The surface this binder covered was a stretch of β-strands and adjoining loops on a DUF4440 domain-containing protein from Cupriavidus. It offered exposed backbone around a serine-rich turn, a small hydrophobic patch and several lysines. The binder was a helical minibinder of 89 residues. All structures and binding effects here were computed rather than measured, and may be mistaken.

Target sequence: MTALLSRTRRTLLTALVVATSPALQAQTVEAPQQLAAANERLRAAMLAPDAAQLDALLHEHLTYGHSSAKVDTKGSLVKALLTGTSKFTRLDFSDQKIDVVGQVATIRYTFDADTHPAGKPPTAVHLQVLSVWLHQPSGWQLFARQAVTQPR

Starting binder: QPPEPVSFEEFQGRAAEMVEANIEEPLAEGNDAEFAYLKDPEERKAAREQQQELRRATVRQQAAEIYEENKDGEGRDELEDKLESFMNA

Folding the sequences together gives this model.
């Protein structure tokens, strides 16, 4: 009786061990690391506008608040970046603070940039940004952003 | 060629012109996703106008700050470049 139950339980334990293979366990990437990577891809796509990257990173319901109180949608933001109406010659994100709650995250960061028409000296921009990200099946997408100018 | 001086009043007037040129025409009703949460067309119109008034006030204040910080006597074109950068940041 005891030996037969032990053999049956070993068979069930073997099947359970196969279900928890190490290869599946090694494939997870932490959400804060994913968000830092997504925010870096956003920085790069704003600095050198890339329609495919912007489409992947921006949520369809995006509200993108500027320090001037202008609010862009996904469509109007992408148009401004691709046409050069919104153009950066230097764009740095720093002091990033990431907070994740389920499928929602915030990234707060310093936005430091140079903007200018071609052939003119750069005009410096220094902002504090709140961004809100949603976890989608395809990855994290920017859902909302608001900037304010940093006091001098 | 040295930049031409600009008065505070002249720059404020120019800033007002710049923000009006930056303001897009309102989207047609039903296509204005930004205000879609407001179902009443009159409320949607009022919210849009309030947002544009906030933009005007914000740009006016930033123009005053740009002017006050102009210790090197930069001309109108340089001050306008700074304001335009703010408006699109």
């Amino acid at each position: 009786m005891t030996a037969l139950l032990s053999r049956t339980r070993r068979t069930l334990l073997t099947a359970l061990v196969v279900a928890t293979s190490p290869a599946l366990q090694a494939q997870t990437v932490e959400a804060p690391q994913q968000l830092a990577a997504a925010n870096e891809r956003l920085r790069a796509a704003m600095l050198a506008p890339d329609a495919a990257q912007l489409d992947a990173l921006l949520h369809e319901h995006l509200t993108y608040g500027h320090s001037s109180a202008k609010v862009d949608t996904k469509g109007s933001l992408v148009k401004a970046l691709l046409t050069g109406t919104s153009k950066f010659t230097r764009l740095d994100f720093s002091d990033q603070k990431i907070d994740v709650v389920g499928q929602v995250a915030t990234i707060r960061y310093t936005f430091d940039a140079d903007t200018h028409p071609a052939g003119k000296p750069p005009t410096a921009v220094h902002l504090q940004v709140l961004s809100v990200w949603l976890h989608q099946p395809s990855g994290w997408q920017l859902f909302a952003r608001q900037a304010v100018t940093q006091p001098r | 060629q040295p930049p031409e001086p600009v008065s505070f009043e002249e720059f404020q007037g120019r800033a007002a012109e710049m923000v009006e040129a930056n303001i897009e025409e309102p989207l047609a009703e039903g296509n204005d996703a930004e205000f879609a949460y407001l179902k009443d067309p009159e409320e949607r119109k009022a919210a849009r106008e309030q947002q544009q008034e906030l933009r005007r006030a914000t740009v006016r204040q930033q123009a005053a700050e740009i002017y006050e910080e102009n210790k090197d006597g930069e001309g109108r074109d340089e001050l306008e470049d700074k304001l335009e950068s703010f408006m699109n940041a």

Each mutant was built on, and compared with, the best design up to that point, called the reference. The first was P26S, at a helix 1 proline with no consistent target contact. Predicted affinity increased greatly, and the mutant became the reference. The serine only grazed target K70, but binder N31 gained hydrogen bonds to target S76 and the V71 backbone. Proline lacks the amide hydrogen a helix uses, so removing it may have let this region settle better against the target.

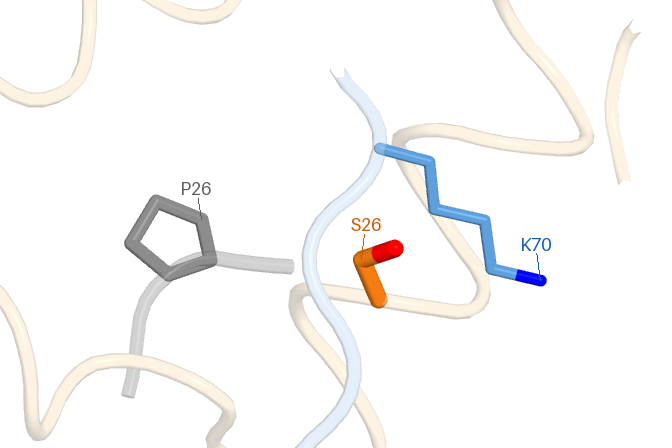
P26S beside target K70, with the old binder laid onto the new pose; the old side chain is gray, the new one orange and target residues blue. These views use one predicted model apiece and draw its polar contacts as dashes; a bond that most other predictions lack is treated as absent in the text.

N88Y replaced a helix 4 asparagine that hydrogen-bonded to target K70 and, through its backbone, to target H66. Predicted binding was reduced, so N88 stayed. Tyrosine kept the backbone bond and rested against target T85, which apparently did not make up for the lost bond to K70.

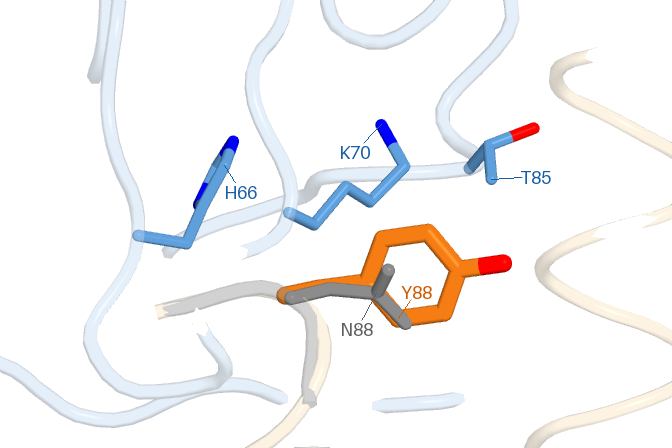
N88Y with target H66, K70 and T85.

In E34Q+Q51H, the helix 2 glutamate had leaned on target V71, and the helix 3 glutamine had hydrogen-bonded to the backbone of target A69. The modelled interface improved, and both mutations were carried forward. The new residues made the same contacts, while binder N31 lost its bond to V71, so the contacts did not explain the gain or show which mutation supplied it.

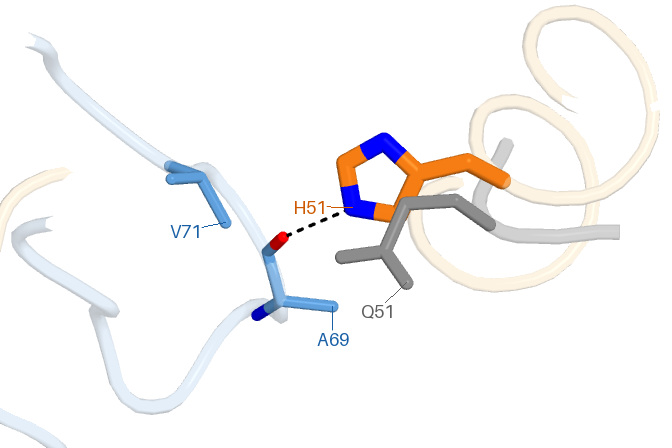
Q51H with target A69 and V71.

T58E+D81A+A89V changed a helix 3 threonine touching target S68, a helix 4 aspartate salt-bridged to target K120, and the terminal alanine, which touched target V125 and L127 and bonded through its backbone to target R145. Predicted affinity increased, making this the reference. E58 still touched S68, and A81 lay against target K120 and P121. V89 kept alanine's contacts, adding target F88 and a backbone bond to target H66. Better filling of the hydrophobic patch was a plausible cause, though valine was not tested alone.

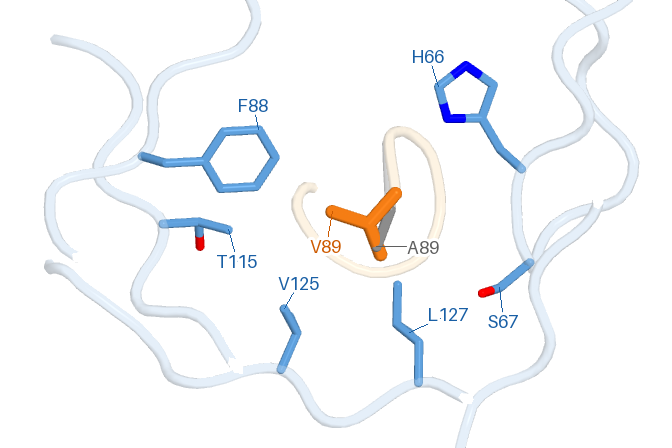
A89V among target H66, S67, F88, T115, V125 and L127.

E84D shortened a helix 4 glutamate that touched target P117 and formed a salt bridge with target K120. Predicted binding was essentially unchanged, and the reference kept E84. Aspartate merely rested against K120, suggesting that this salt bridge was dispensable.

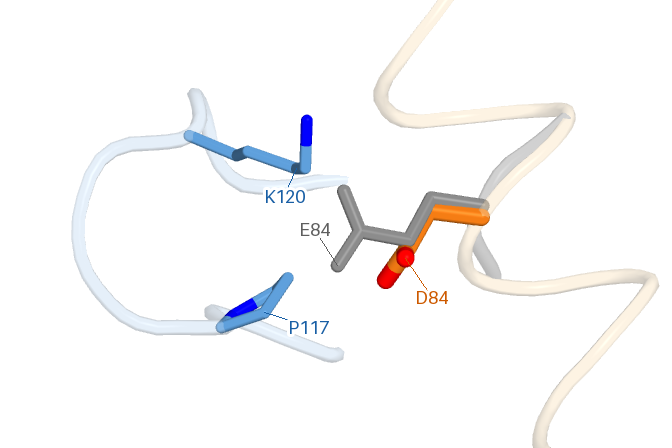
E84D with target P117 and K120.

N31D altered the binder loop residue that by then hydrogen-bonded to target D72, S76 and the V71 backbone. It made little difference to predicted affinity and was not adopted. Aspartate held no lasting contact, so those bonds seemed to be worth little overall, and were a doubtful explanation for the earlier P26S result.

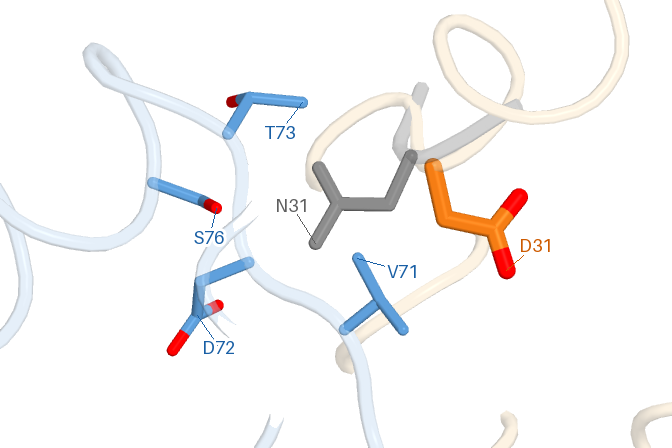
N31D near target V71, D72, T73 and S76.

Next came E58Y+A81Q+M87N. Binder E58 had touched target S68, A81 had touched target K120 and P121, and M87 in helix 4 had bonded to S68 through its backbone. The modelled interface deteriorated sharply, and the mutant was dropped. Y58 reached target A69 as well, N87 added a hydrogen bond to S68, and Q81 kept only P121. Losing methionine may have disturbed the binder's own packing, but the effects could not be separated.

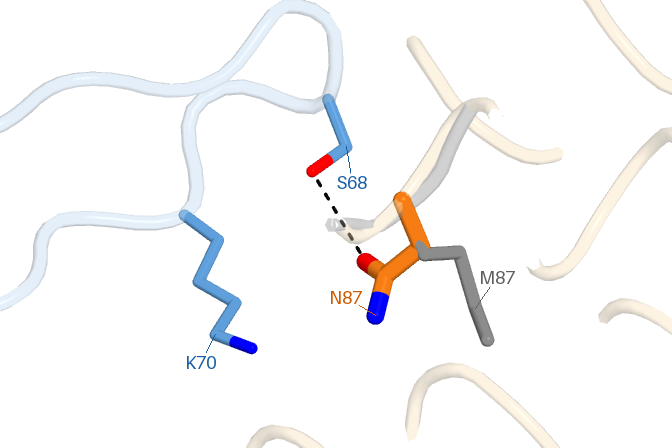
M87N with target S68 and K70.

E29H+R55L replaced a helix 1 glutamate that touched target S76 and paired with target K79, along with a helix 3 arginine lying against target A69 and K70. A large decrease in predicted affinity left the reference in place. H29 traded the salt bridge for a hydrogen bond to K79, and L55 touched only A69. Either the lost charge pair or the missing arginine could have been responsible.

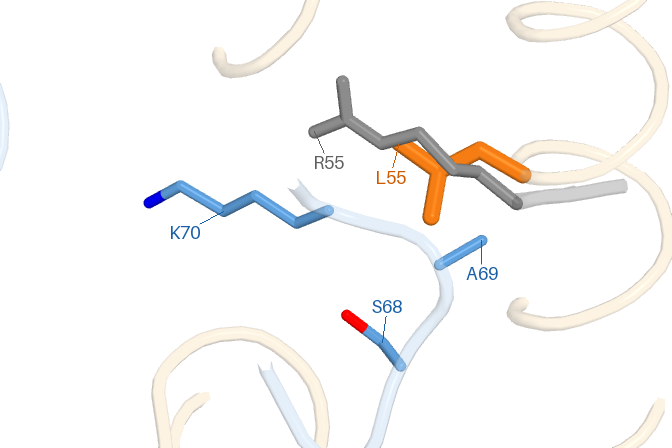
R55L with target S68, A69 and K70.

Q34S+R55K shortened the side chain resting on target V71 and put lysine at the arginine's site against target A69 and K70. Predicted binding was much reduced, and neither was kept. K55 preserved both contacts, whereas S34 lost V71 and binder N31 lost its bonds to target V71 and D72. Serine was perhaps too short, although lysine may also have been an imperfect substitute.

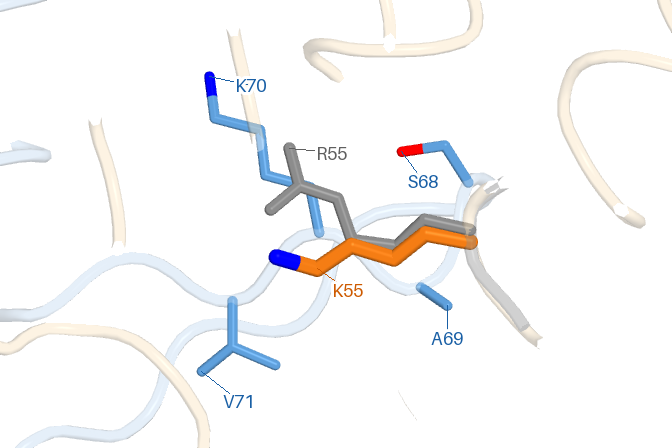
R55K with target S68, A69, K70 and V71.

R55D changed that arginine alone, reversing the charge beside target A69 and K70. Predicted affinity decreased, so R55 remained. Aspartate kept A69 but lost K70, and binder E58 shifted from target S68 to the A69 backbone. An acid near a lysine might look attractive, but arginine's reach or its guanidinium group apparently mattered more.

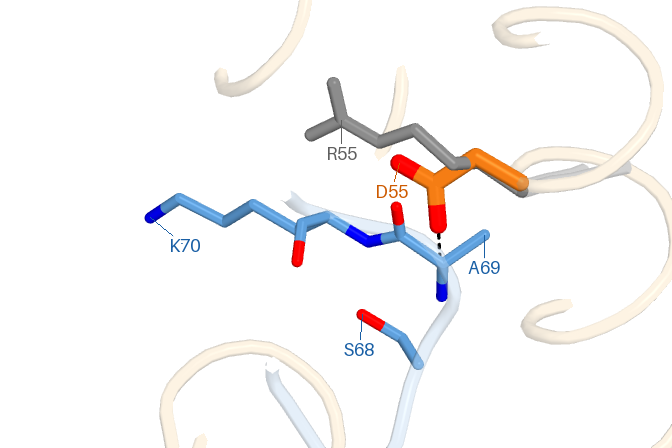
R55D with target S68, A69 and K70.

A81L+K82G+F86Y lay entirely in helix 4. A81 had contacted target K120 and P121, K82 had brushed target T123, and F86 had sat against target S67, S68 and T149. The modelled interface deteriorated markedly, and the set was discarded. L81 and G82 had the same partners as before, while Y86 lay against target V125, L127 and T149 and bonded through its backbone to S67. Glycine may have loosened the helix, or the larger side chains may have fitted poorly.

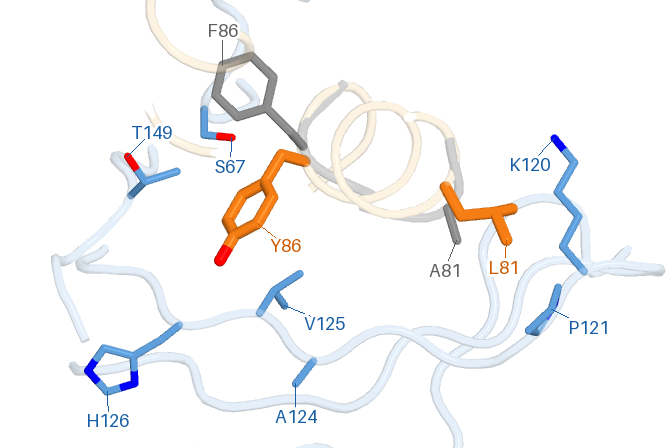
F86Y and A81L with target residues including S67, K120, P121, V125 and T149.

A33Y put a large ring at a helix 2 position that had no regular contact with the target. Predicted binding stayed about level, and A33 was retained. Tyrosine touched target H61, L62 and T73 and hydrogen-bonded to the L62 backbone. The cost of ordering and desolvating it may have cancelled those additions.

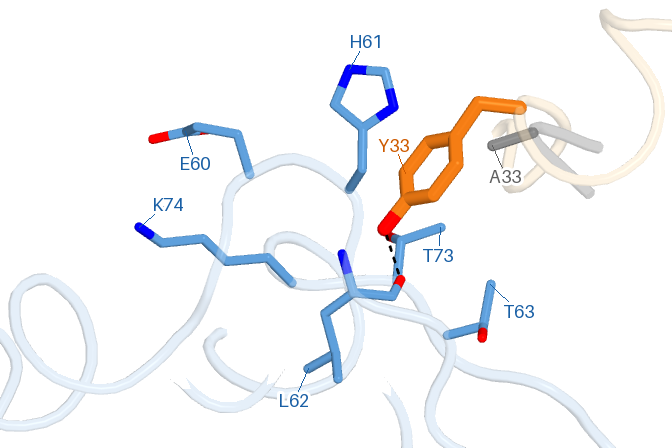
A33Y with target E60, H61, L62, T63, T73 and K74.

In N22Q+H51Q+D77E, N22 in helix 1 had grazed target K70, H51 had bonded to the target A69 backbone, and D77 in helix 4 had touched target P121. Predicted affinity decreased, and the reference stood. Q22 rested more fully on K70 and the other two kept their partners, but binder E29 lost target S76 and binder N31 lost target D72. The result was compatible with a preference for histidine at 51, without isolating it.

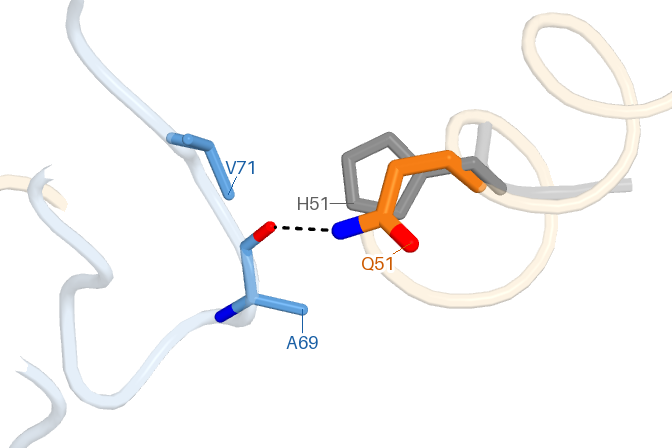
H51Q with target A69 and V71.

R55L+S85E+F86H changed the arginine against target A69 and K70, a helix 4 serine hydrogen-bonded to target T115, and the phenylalanine on target S67, S68 and T149. Predicted binding was greatly reduced, so none went forward. L55 kept both contacts this time, and E85 kept the T115 bond while reaching target P117 and T123. H86 made backbone bonds to S67 and S68 but lost T149. The more polar ring was one possible cause, as was the loss of arginine.

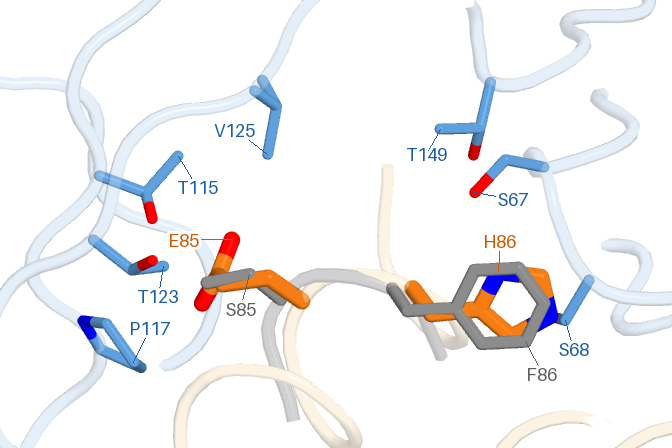
F86H and S85E with target S67, S68, T115, P117, T123, V125 and T149.

E84R reversed the charge of the glutamate that touched target P117 and paired with target K120. Predicted affinity decreased steeply, and E84 was kept. Arginine retained only P117. Since aspartate had also lost the salt bridge at no clear cost, the likelier problem was placing a positive charge near K120.

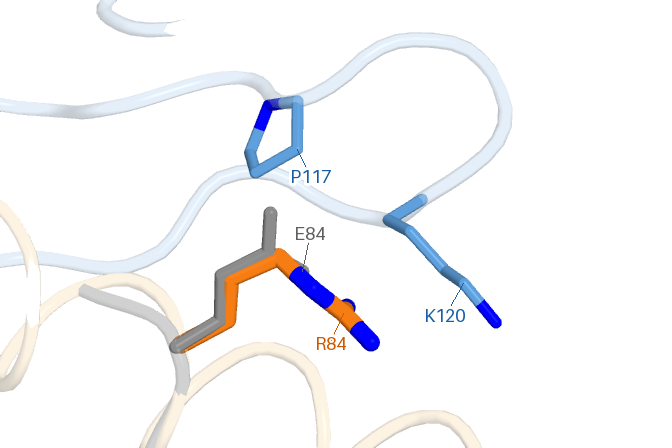
E84R with target P117 and K120.

The best design overall was P26S+E34Q+Q51H+T58E+D81A+A89V, with a confidently modelled interface and predicted binding much improved over the start.

Final binder: QPPEPVSFEEFQGRAAEMVEANIEESLAEGNDAQFAYLKDPEERKAAREQHQELRRAEVRQQAAEIYEENKDGEGRDELEAKLESFMNV

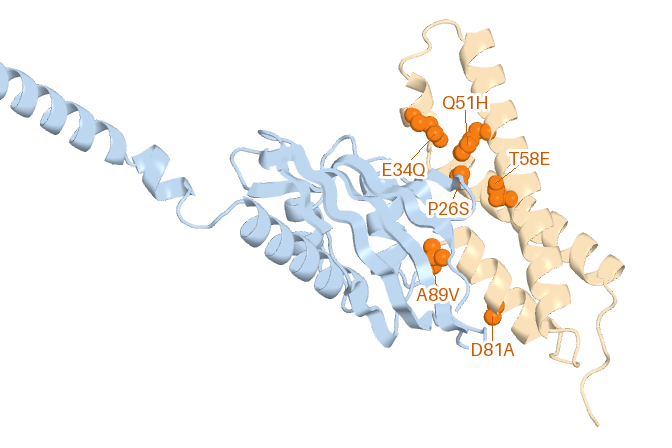
The final complex, with the target pale blue, the binder pale orange and side chains that differ from the start as orange spheres.

For this target, the predictions favored a binder whose C-terminal residues 87 to 89 offered backbone hydrogen bonds to target S68, H66 and R145. Around them, the best model had phenylalanine at 86, asparagine at 88 bonding to target K70, and valine at 89 on the patch formed by target F88, V125 and L127. Binder Q34, H51, L54, R55 and E58 covered the target from S68 to V71. Acids at binder 29, 80 and 84 faced target K79 and K120, with a small alanine at 81 beside the latter.

The clearest predicted preferences, from single mutations, were for serine over proline at binder 26 and against aspartate at 55, arginine at 84 and tyrosine at 88. Combined mutants argued more tentatively against shortening Q34, replacing E29, F86 or M87, or putting glycine in helix 4. Gaining contacts at binder 33 or losing them at 31 made little difference to predicted affinity.